Mutating a minibinder against BasR

The target is the transcriptional regulatory protein BasR.

Target sequence: MRLLIVEDNVELAGLLAKGLRAVGYETDVLSTIDDASTALRTTFYAALILDLGLPDGDGLTLLREIRHRNIPIPVLVLTARGGLQDRVHGLRSGADDYLVKPFALEELVARLEAQLRRPGHLLGGVLRIANLEFDTGNRQASINGQPQLLSSRETAVLELLMRSKGRVVSKKQVEDHIFGHSNEIASNAVEVYVHRLRKQLADKGAKIQVHTIRGVGYLLAEDK

Starting binder sequence: EDEIDLDEVEEDDSEDFNVEEAVLILQEKTDEDGREYYRLYAFDLDRLRVRLLREMPNPRSRR

Backbone model:
């Protein structure tokens, strides 16, 4: 799973990113509200770790924007010493949890995993785009209600593209999702699985397109 | 056929371009000095039109 860390303290950001990668998360680190807002609009993140003291404003502004746009990802707020004194105010702004500095990395990981366990792992939903459905509980794709037989890798590609609806998924993100963080993968392996997926969806009458954006990645969109 | 090159897509500055409904795309670029930077595009997939919204320095450095 990919996490967004919004923190302008380079040392703290590095410790967070390193610690979260050690327990199996992918991480992006950004230092401003503006960059974080752009990232959240262009990339799917499973959760946000948000420091309130940012150089371009109050981090609660970003949190309010996220909730106004109905982005349901978990947000864990980090607060500095002498920062936010009213925890009720933070919760009313839409934070799922928050942590006062200084904190143990183990405590941050425990709180994060409690939040992620609910939305992403225990309650499967059905992803729907046009006539294509994906049951996340049993990892079953259906077109017009007809179950589709996909390989494990094709299923993983489809799930990632559907969860990222409206956003371009990079080749690197697909590689990370299918193969993990190995850099020893054949350079065209992602293209093969995307091609096979594209062909099966077309052959079975899915009303969607998988576009390749050269040098960027893949975009799943409804067929017009 | 399904491949789109943003550098070849026609730019659209008209009032008809709806940025709110466009796909936002962050594209990594390298300048003549080898420095990496990003371009943020609003891409209208239906009309195959694009608008460059801004360029940004690469905020991530290795380590």
């Amino acid at each position: 799973m990919r996490l967004l860390i919004v923190e302008d303290n380079v040392e703290l950001a590095g410790l967070l990113a390193k610690g979260l990668r050690a327990v199996g998360y992918e991480t992006d680190v950004l230092s401003t509200i503006d960059d974080a807002s752009t990232a959240l609009r262009t990339t799917f993140y499973a959760a946000l770790i948000l420091d309130l003291g940012l150089p371009d404003g109050d981090g609660l502004t970003l949190l309010r924007e996220i909730r106004h746009r109905n982005i349901p990802i978990p947000v864990l707020v980090l607060t500095a010493r002498g920062g936010l004194q009213d925890r009720v105010h933070g919760l009313r702004s839409g934070a799922d949890d928050y942590l006062v500095k200084p904190f143990a990395l183990e405590e941050l990981v425990a709180r994060l995993e409690a939040q992620l366990r609910r939305p992403g792992h225990l309650l499967g939903g059905v992803l729907r785009i046009a006539n294509l459905e994906f049951d996340t509980g049993n990892r079953q794709a259906s077109i017009n209600g007809q179950p589709q037989l996909l390989s494990s890798r094709e299923t993983a590609v489809l799930e990632l593209l559907m969860r990222s609806k409206g956003r371009v998924v990079s080749k690197k993100q697909v590689e990370d999702h299918i193969f993990g963080h190995s850099n020893e993968i054949a350079s065209n392996a992602v293209e093969v699985y995307v091609h096979r997926l594209r062909k099966q969806l077309a052959d079975k009458g899915a009303k969607i397109q998988v576009h390749t954006i050269r040098g960027v990645g893949y975009l799943l969109a409804e067929d017009k | 056929e399904d491949e789109i090159d943003l550098d070849e897509v026609e730019e659209d500055d008209s009032e008809d371009f709806n940025v709110e409904e466009a796909v936002l795309i962050l594209q990594e670029k390298t300048d003549e000095d080898g420095r990496e930077y990003y371009r943020l595009y609003a891409f209208d997939l239906d009309r195959l039109r694009v608008r460059l919204l801004r360029e940004m320095p690469n905020p991530r450095s290795r380590r």

Every structure and every change in binding described here is a computed prediction, not a measurement.

Round 1 applies Leu6→Phe + Asp46→Glu to the starting binder, which serves as the first reference. Predicted binding is reduced. Both positions lie in binder loops, with Leu6 resting against the target's Ile213 and Asp46 against its Lys224. The variant cannot be placed reliably on the target, so its new contacts are unknown. Either the bulkier ring or the longer acid could be responsible, and neither is kept.

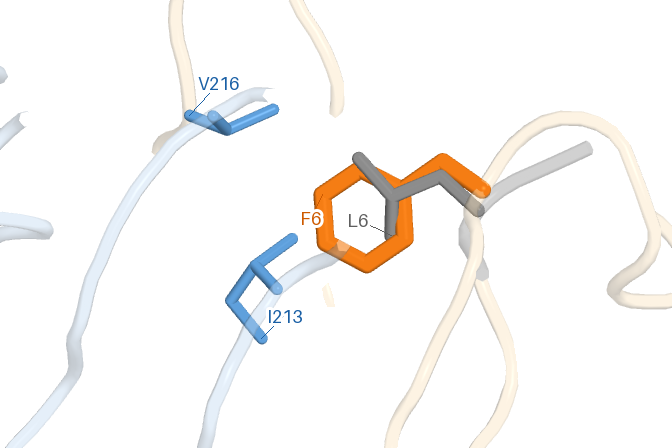
Leu6→Phe overlaid on the reference pose near target Ile213 and Val216, with the old side chain in gray, the new one in orange and target residues in blue. These views use one predicted model apiece and draw its polar contacts as dashes; only those that persist from model to model count as bonds in the text.

Round 2 tries Ile25→His, and the variant ranks worse. In the reference, Ile25 projects from the binder's first strand into a hydrophobic patch formed by target Val168, Ile213 and Val216. No dependable pose emerges with histidine. A flat, polar ring is probably a poor substitute for a branched hydrocarbon among these side chains, so Ile25 stays.

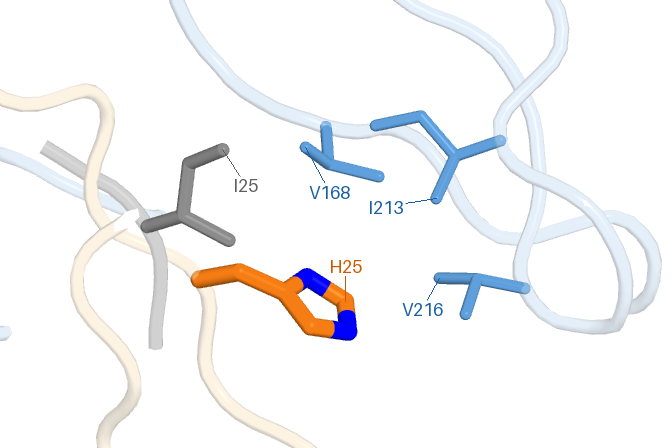
Ile25→His beside target Val168, Ile213 and Val216.

In round 3, Arg54→Met is predicted to destabilize the complex. From the binder's third strand, Arg54 forms salt bridges with Asp34 and Asp35 on a target helix and a hydrogen bond with nearby Thr38. The variant's position is uncertain, but methionine has neither the charge nor the hydrogen bond donors to serve this acidic surface, which likely explains the loss. Arginine is retained.

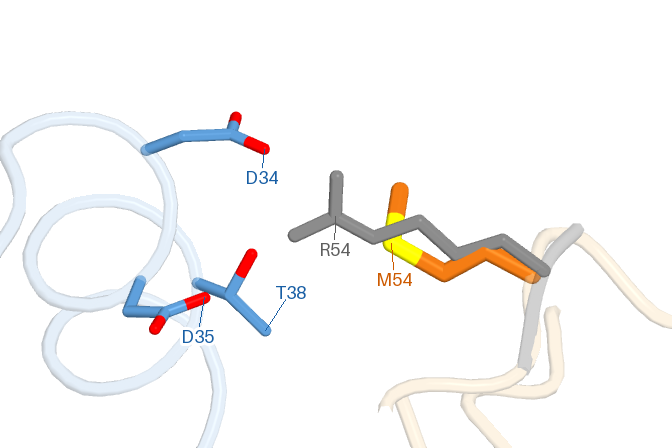
Arg54→Met overlaid on the reference pose, facing target Asp34, Asp35 and Thr38.

With Ile4→Met + Arg60→Lys in round 4, the binder is predicted to bind worse. Ile4, in the N-terminal loop, lies against target His211 and Ile213 while its backbone hydrogen bonds to Thr212 and Arg214. Arg60, in the C-terminal loop, pairs with target Asp28. The mutations preserve hydrophobicity and charge respectively, yet the variant finds no well-defined binding mode. Their effects cannot be separated, and both are dropped.

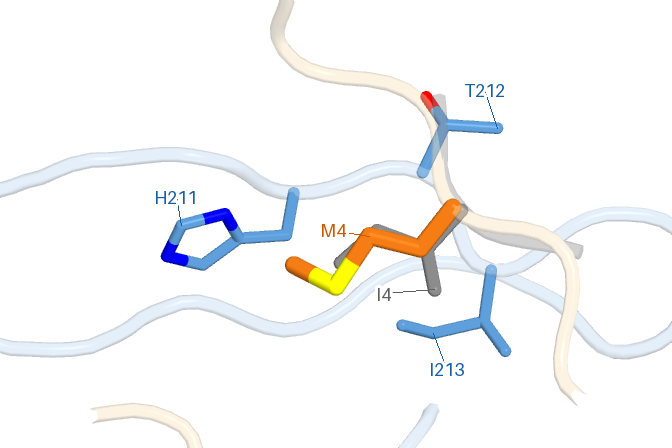
Ile4→Met next to target His211, Thr212 and Ile213.

Round 5 combines Asp2→Glu + Ile4→Val, and predicted binding is weaker. The binder's Asp2 makes a salt bridge with target Arg198 and a backbone hydrogen bond with Thr212. Glutamate moves the charge farther out, while valine offers less surface to target His211 and Ile213. Either might loosen this segment, but the modelled pose is too uncertain to tell. The starting design remains the reference.

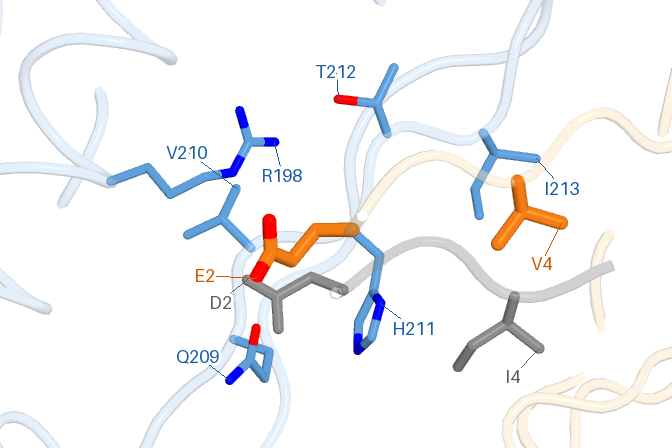
Asp2→Glu + Ile4→Val near target Arg198 and the strand from Gln209 to Ile213.

Round 6 makes the single mutation Arg60→Tyr. Predicted binding is improved. The salt bridge to target Asp28 gives way to a ring that lies against both Asp28 and Leu30. Exposed salt bridges often contribute little because water competes for the charges, and covering the nonpolar leucine appears to be worth more here. This variant becomes the reference.

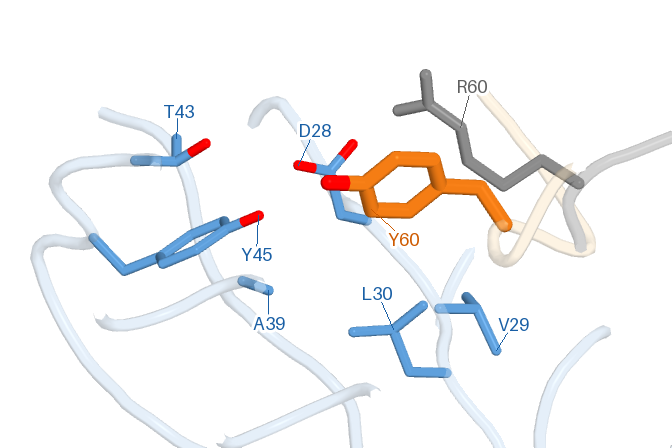
Arg60→Tyr beside target Asp28, Val29 and Leu30.

In round 7, Val23→Asp + Ile25→Ala ranks far worse. These first-strand residues cover hydrophobic target side chains, Val23 touching Leu219 and Ile25 touching Val168 and Val216. The variant has no trustworthy pose. Aspartate would bring a charge up to a leucine and alanine would leave the valines largely uncovered, so both are plausible causes. The Tyr60 reference stands.

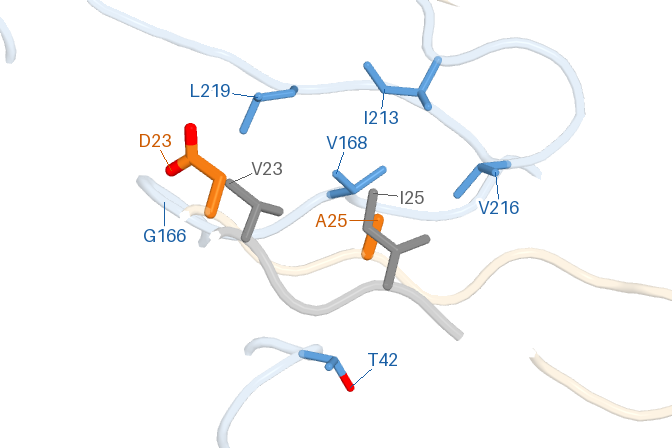
Val23→Asp + Ile25→Ala with target Val168, Ile213, Val216 and Leu219.

Round 8 tests Asp2→Tyr + Asp5→Glu and leaves predicted binding essentially unchanged. In the current reference, binder position 2 is held only by its backbone hydrogen bond to target Thr212, which tyrosine preserves. Glu5 still touches target Arg214 but lacks the salt bridge that Asp5 made. Elsewhere, the binder's Glu3 no longer packs against Arg214, and its Asp46 gains a salt bridge with target Lys224. These shifts may be minor or may cancel, and the pair is not adopted.

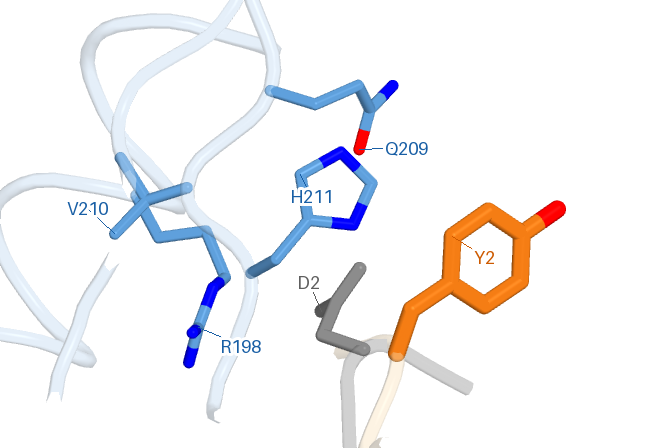
Asp2→Tyr near target Arg198, Gln209, Val210 and His211.

Asp5→Gln, in round 9, ranks about level with the reference. The neutral amide remains against target Arg214 while giving up the salt bridge. Together with round 8, this suggests that the charge pair at binder position 5 is dispensable as long as a side chain still meets the arginine. With nothing gained, Asp5 stays.

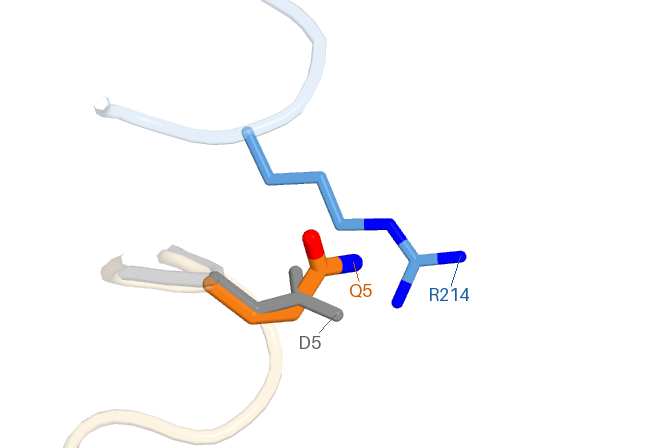
Asp5→Gln next to target Arg214.

Round 10 introduces Ile4→Lys, and predicted binding is sharply reduced. The reference isoleucine sits on target His211 and Ile213, whereas the lysine variant cannot be positioned with any certainty. A flexible, charged chain probably suits this site poorly, especially with target Arg214 nearby. The earlier methionine and valine variants carried second mutations, but this one isolates position 4 and suggests that its close hydrophobic fit matters. Ile4 is retained.

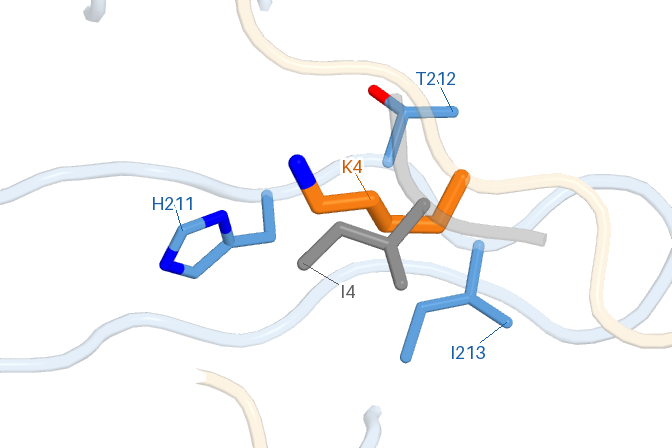
Ile4→Lys beside target His211, Thr212 and Ile213.

In round 11, Ser61→Arg is predicted to stabilize the complex. Ser61, in the binder's C-terminal loop, meets target Val29 only through a backbone hydrogen bond. Arginine keeps that bond and also lays its side chain against Val29. No salt bridge appears, so the benefit seems to come from the added packing of a longer side chain. Arg61 joins Tyr60 in the reference.

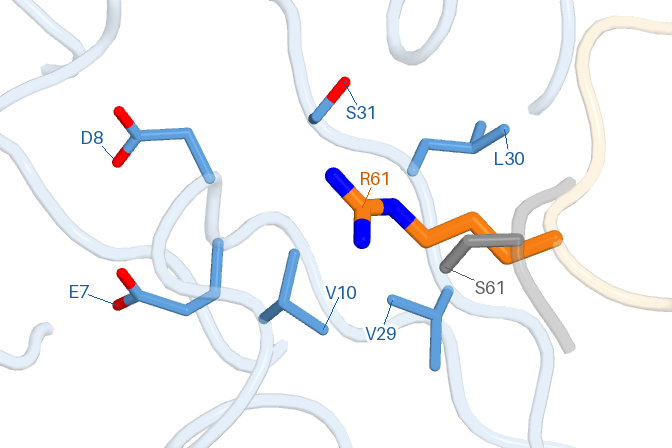
Ser61→Arg among target Glu7, Asp8, Val10 and Val29.

Round 12 alters both ends of the binder with Asp2→Ser + Arg63→Tyr, and the variant is predicted to bind better. Position 2 goes from a backbone hydrogen bond with target Thr212 to only a glancing contact. Arg63 had no persistent partner, but Tyr63 settles against Ala13, Gly14 and Ala17 on a target helix, reaches Val29, and accepts a backbone hydrogen bond from Arg21. The binder's Arg61 also gains contact with target Asp8. Alanine and glycine leave a shallow surface that can accommodate a ring, which makes tyrosine the likelier contributor, although neither mutation is tested alone. Both are carried forward.

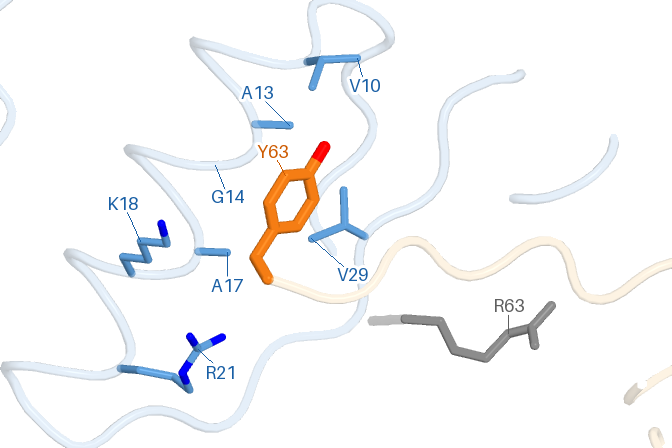
Arg63→Tyr near target Ala13, Gly14, Ala17, Arg21 and Val29, with the earlier binder overlaid on the new pose.

Round 13 tries Leu24→Ile, with no appreciable change in predicted binding. In the binder's first strand, Leu24 touches target Arg41, and isoleucine extends this contact to Thr42. The backbone of binder Val19 also gains a hydrogen bond with Arg41. In exchange, binder Glu20 loses its salt bridge to target Arg69, Gln27 its hydrogen bond to the backbone of target Arg214, and Arg61 its packing against target Asp8. Gains and losses appear to balance, and the reference keeps leucine.

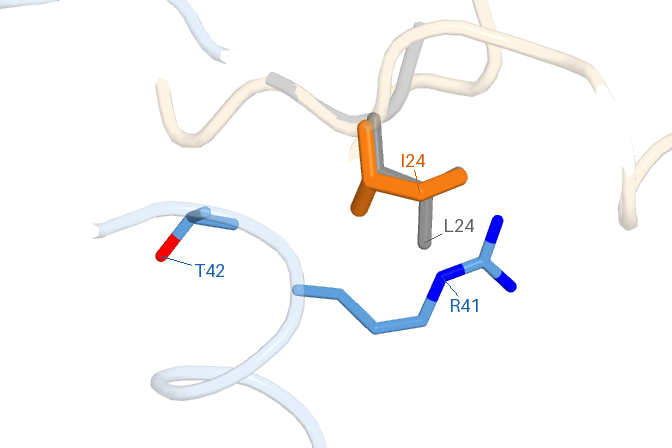
Leu24→Ile against target Arg41 and Thr42.

In round 14, Leu24→Ile + Glu28→Pro gives stronger predicted binding. Ile24 again reaches target Thr42 as well as Arg41. Glu28, in the same binder strand, had no lasting target contact, and proline only brushes target Gly215 and Val216. The backbones of binder Val19 and Ala22 now both hydrogen bond to Arg41. Gln27 again loses its bond to target Arg214, but the other losses of round 13 do not recur. Since Ile24 alone made no difference, the gain requires the proline, either by itself or in combination. Its slight direct contact explains little, and it may act by restricting the backbone. Both mutations enter the reference.

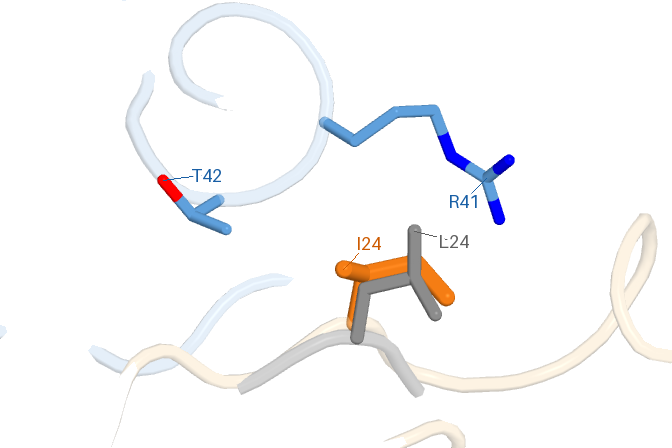
Leu24→Ile, from the variant that also carries Glu28→Pro, beside target Arg41 and Thr42.

Round 15 makes Tyr60→Asp, which ranks much worse. Where the ring covered target Asp28 and Leu30, the short acid scarcely reaches Val29 and Leu30. Its binder neighbours also let go: Pro59 loses target Leu30 and Asp35, and Arg61 loses a hydrogen bond to the backbone of target Asp8. Lost packing and repulsion from Asp28 probably both contribute, consistent with the preference for a large, uncharged ring in round 6. Tyr60 stays.

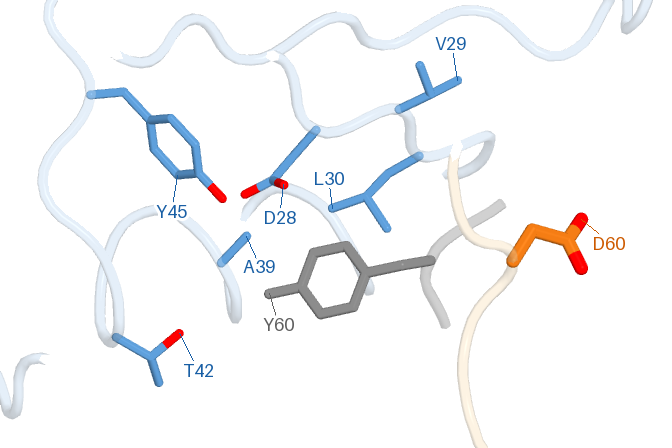
Tyr60→Asp near target Asp28, Val29 and Leu30.

With Met56→Tyr in round 16, predicted binding is greatly reduced. Met56, in the binder's third strand, only grazes target Asp35 in the reference, and tyrosine does little more, skimming Asp35 and Thr38. Binder Arg54 loses its hydrogen bond to Thr38, while Asp46 gains a salt bridge with target Lys224. The ring may disturb Arg54, but these modest changes do not account for so large a drop. The mutation is discarded.

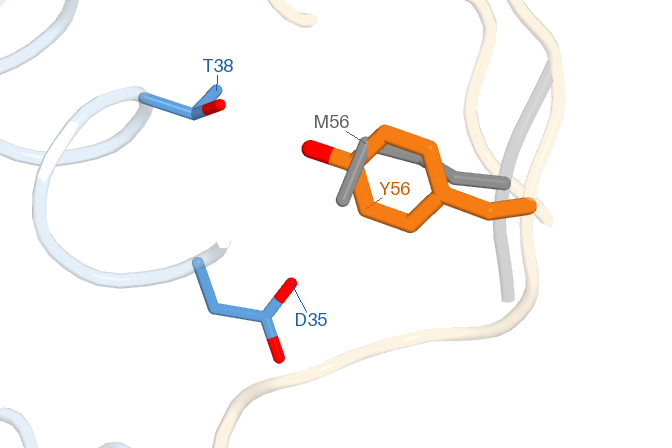
Met56→Tyr beside target Asp35 and Thr38.

Round 17 tests Leu6→Phe on its own, and the variant is predicted to bind far worse. Phenylalanine keeps leucine's contact with target Ile213, adds Val216 and makes a backbone hydrogen bond with Arg214, while binder Leu45 gains contact with target Leu219. However, binder Gln27 loses Val216, and Val19 and Ala22 lose their hydrogen bonds to target Arg41. The larger ring seems to win local contacts by shifting the rest of the binder, and it may have contributed to the drop in round 1 too. Leu6 is retained.

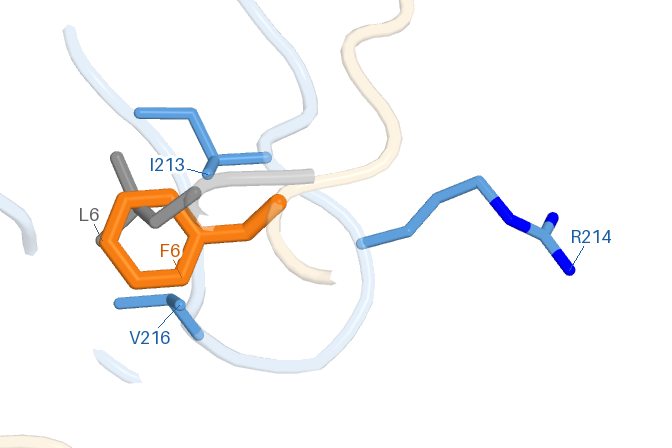
Leu6→Phe with target Ile213, Arg214 and Val216.

The best design overall is the reference from round 14, carrying Asp2→Ser + Leu24→Ile + Glu28→Pro + Arg60→Tyr + Ser61→Arg + Arg63→Tyr. It ranks far better than the starting binder, and its interface is predicted with confidence. In this model, Ser2 makes the backbone hydrogen bond to target Thr212 that Asp2 originally made.

Final binder sequence: ESEIDLDEVEEDDSEDFNVEEAVIILQPKTDEDGREYYRLYAFDLDRLRVRLLREMPNPYRRY

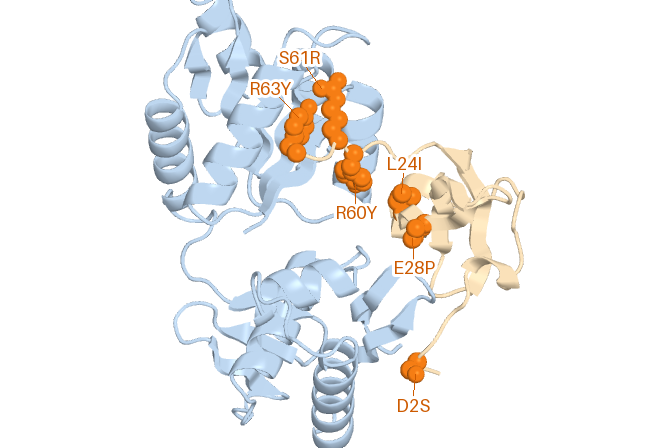
The whole final complex, with the target in pale blue, the binder in pale orange and the side chains that differ from the start as orange spheres.

Against BasR, the predictions favor aliphatic binder residues on the surface formed by target Val168, His211, Ile213, Val216 and Leu219. Ile4, Leu6, Val23 and Ile25 cover it, supported by backbone hydrogen bonds from the binder's N-terminal loop to target Thr212 and Arg214. Charged or polar replacements there, and a larger ring at position 6, are best avoided. Positions 2 and 5 appear more tolerant and do not seem to need their negative charge.

Along the target helix bearing Asp34, Thr38 and Arg41, the predictions favor arginine at binder position 54, methionine over tyrosine at 56, and Ile24 paired with Pro28, a combination that comes with backbone hydrogen bonds to Arg41. At the binder's C-terminus they favor large side chains that lie against the target: tyrosine at 60 over target Asp28 and Leu30, where aspartate should be avoided, and arginine at 61 along target Val29. Tyrosine at 63, on the shallow patch of target Ala13, Gly14 and Ala17, also appears favored, though it is assessed only together with Ser2.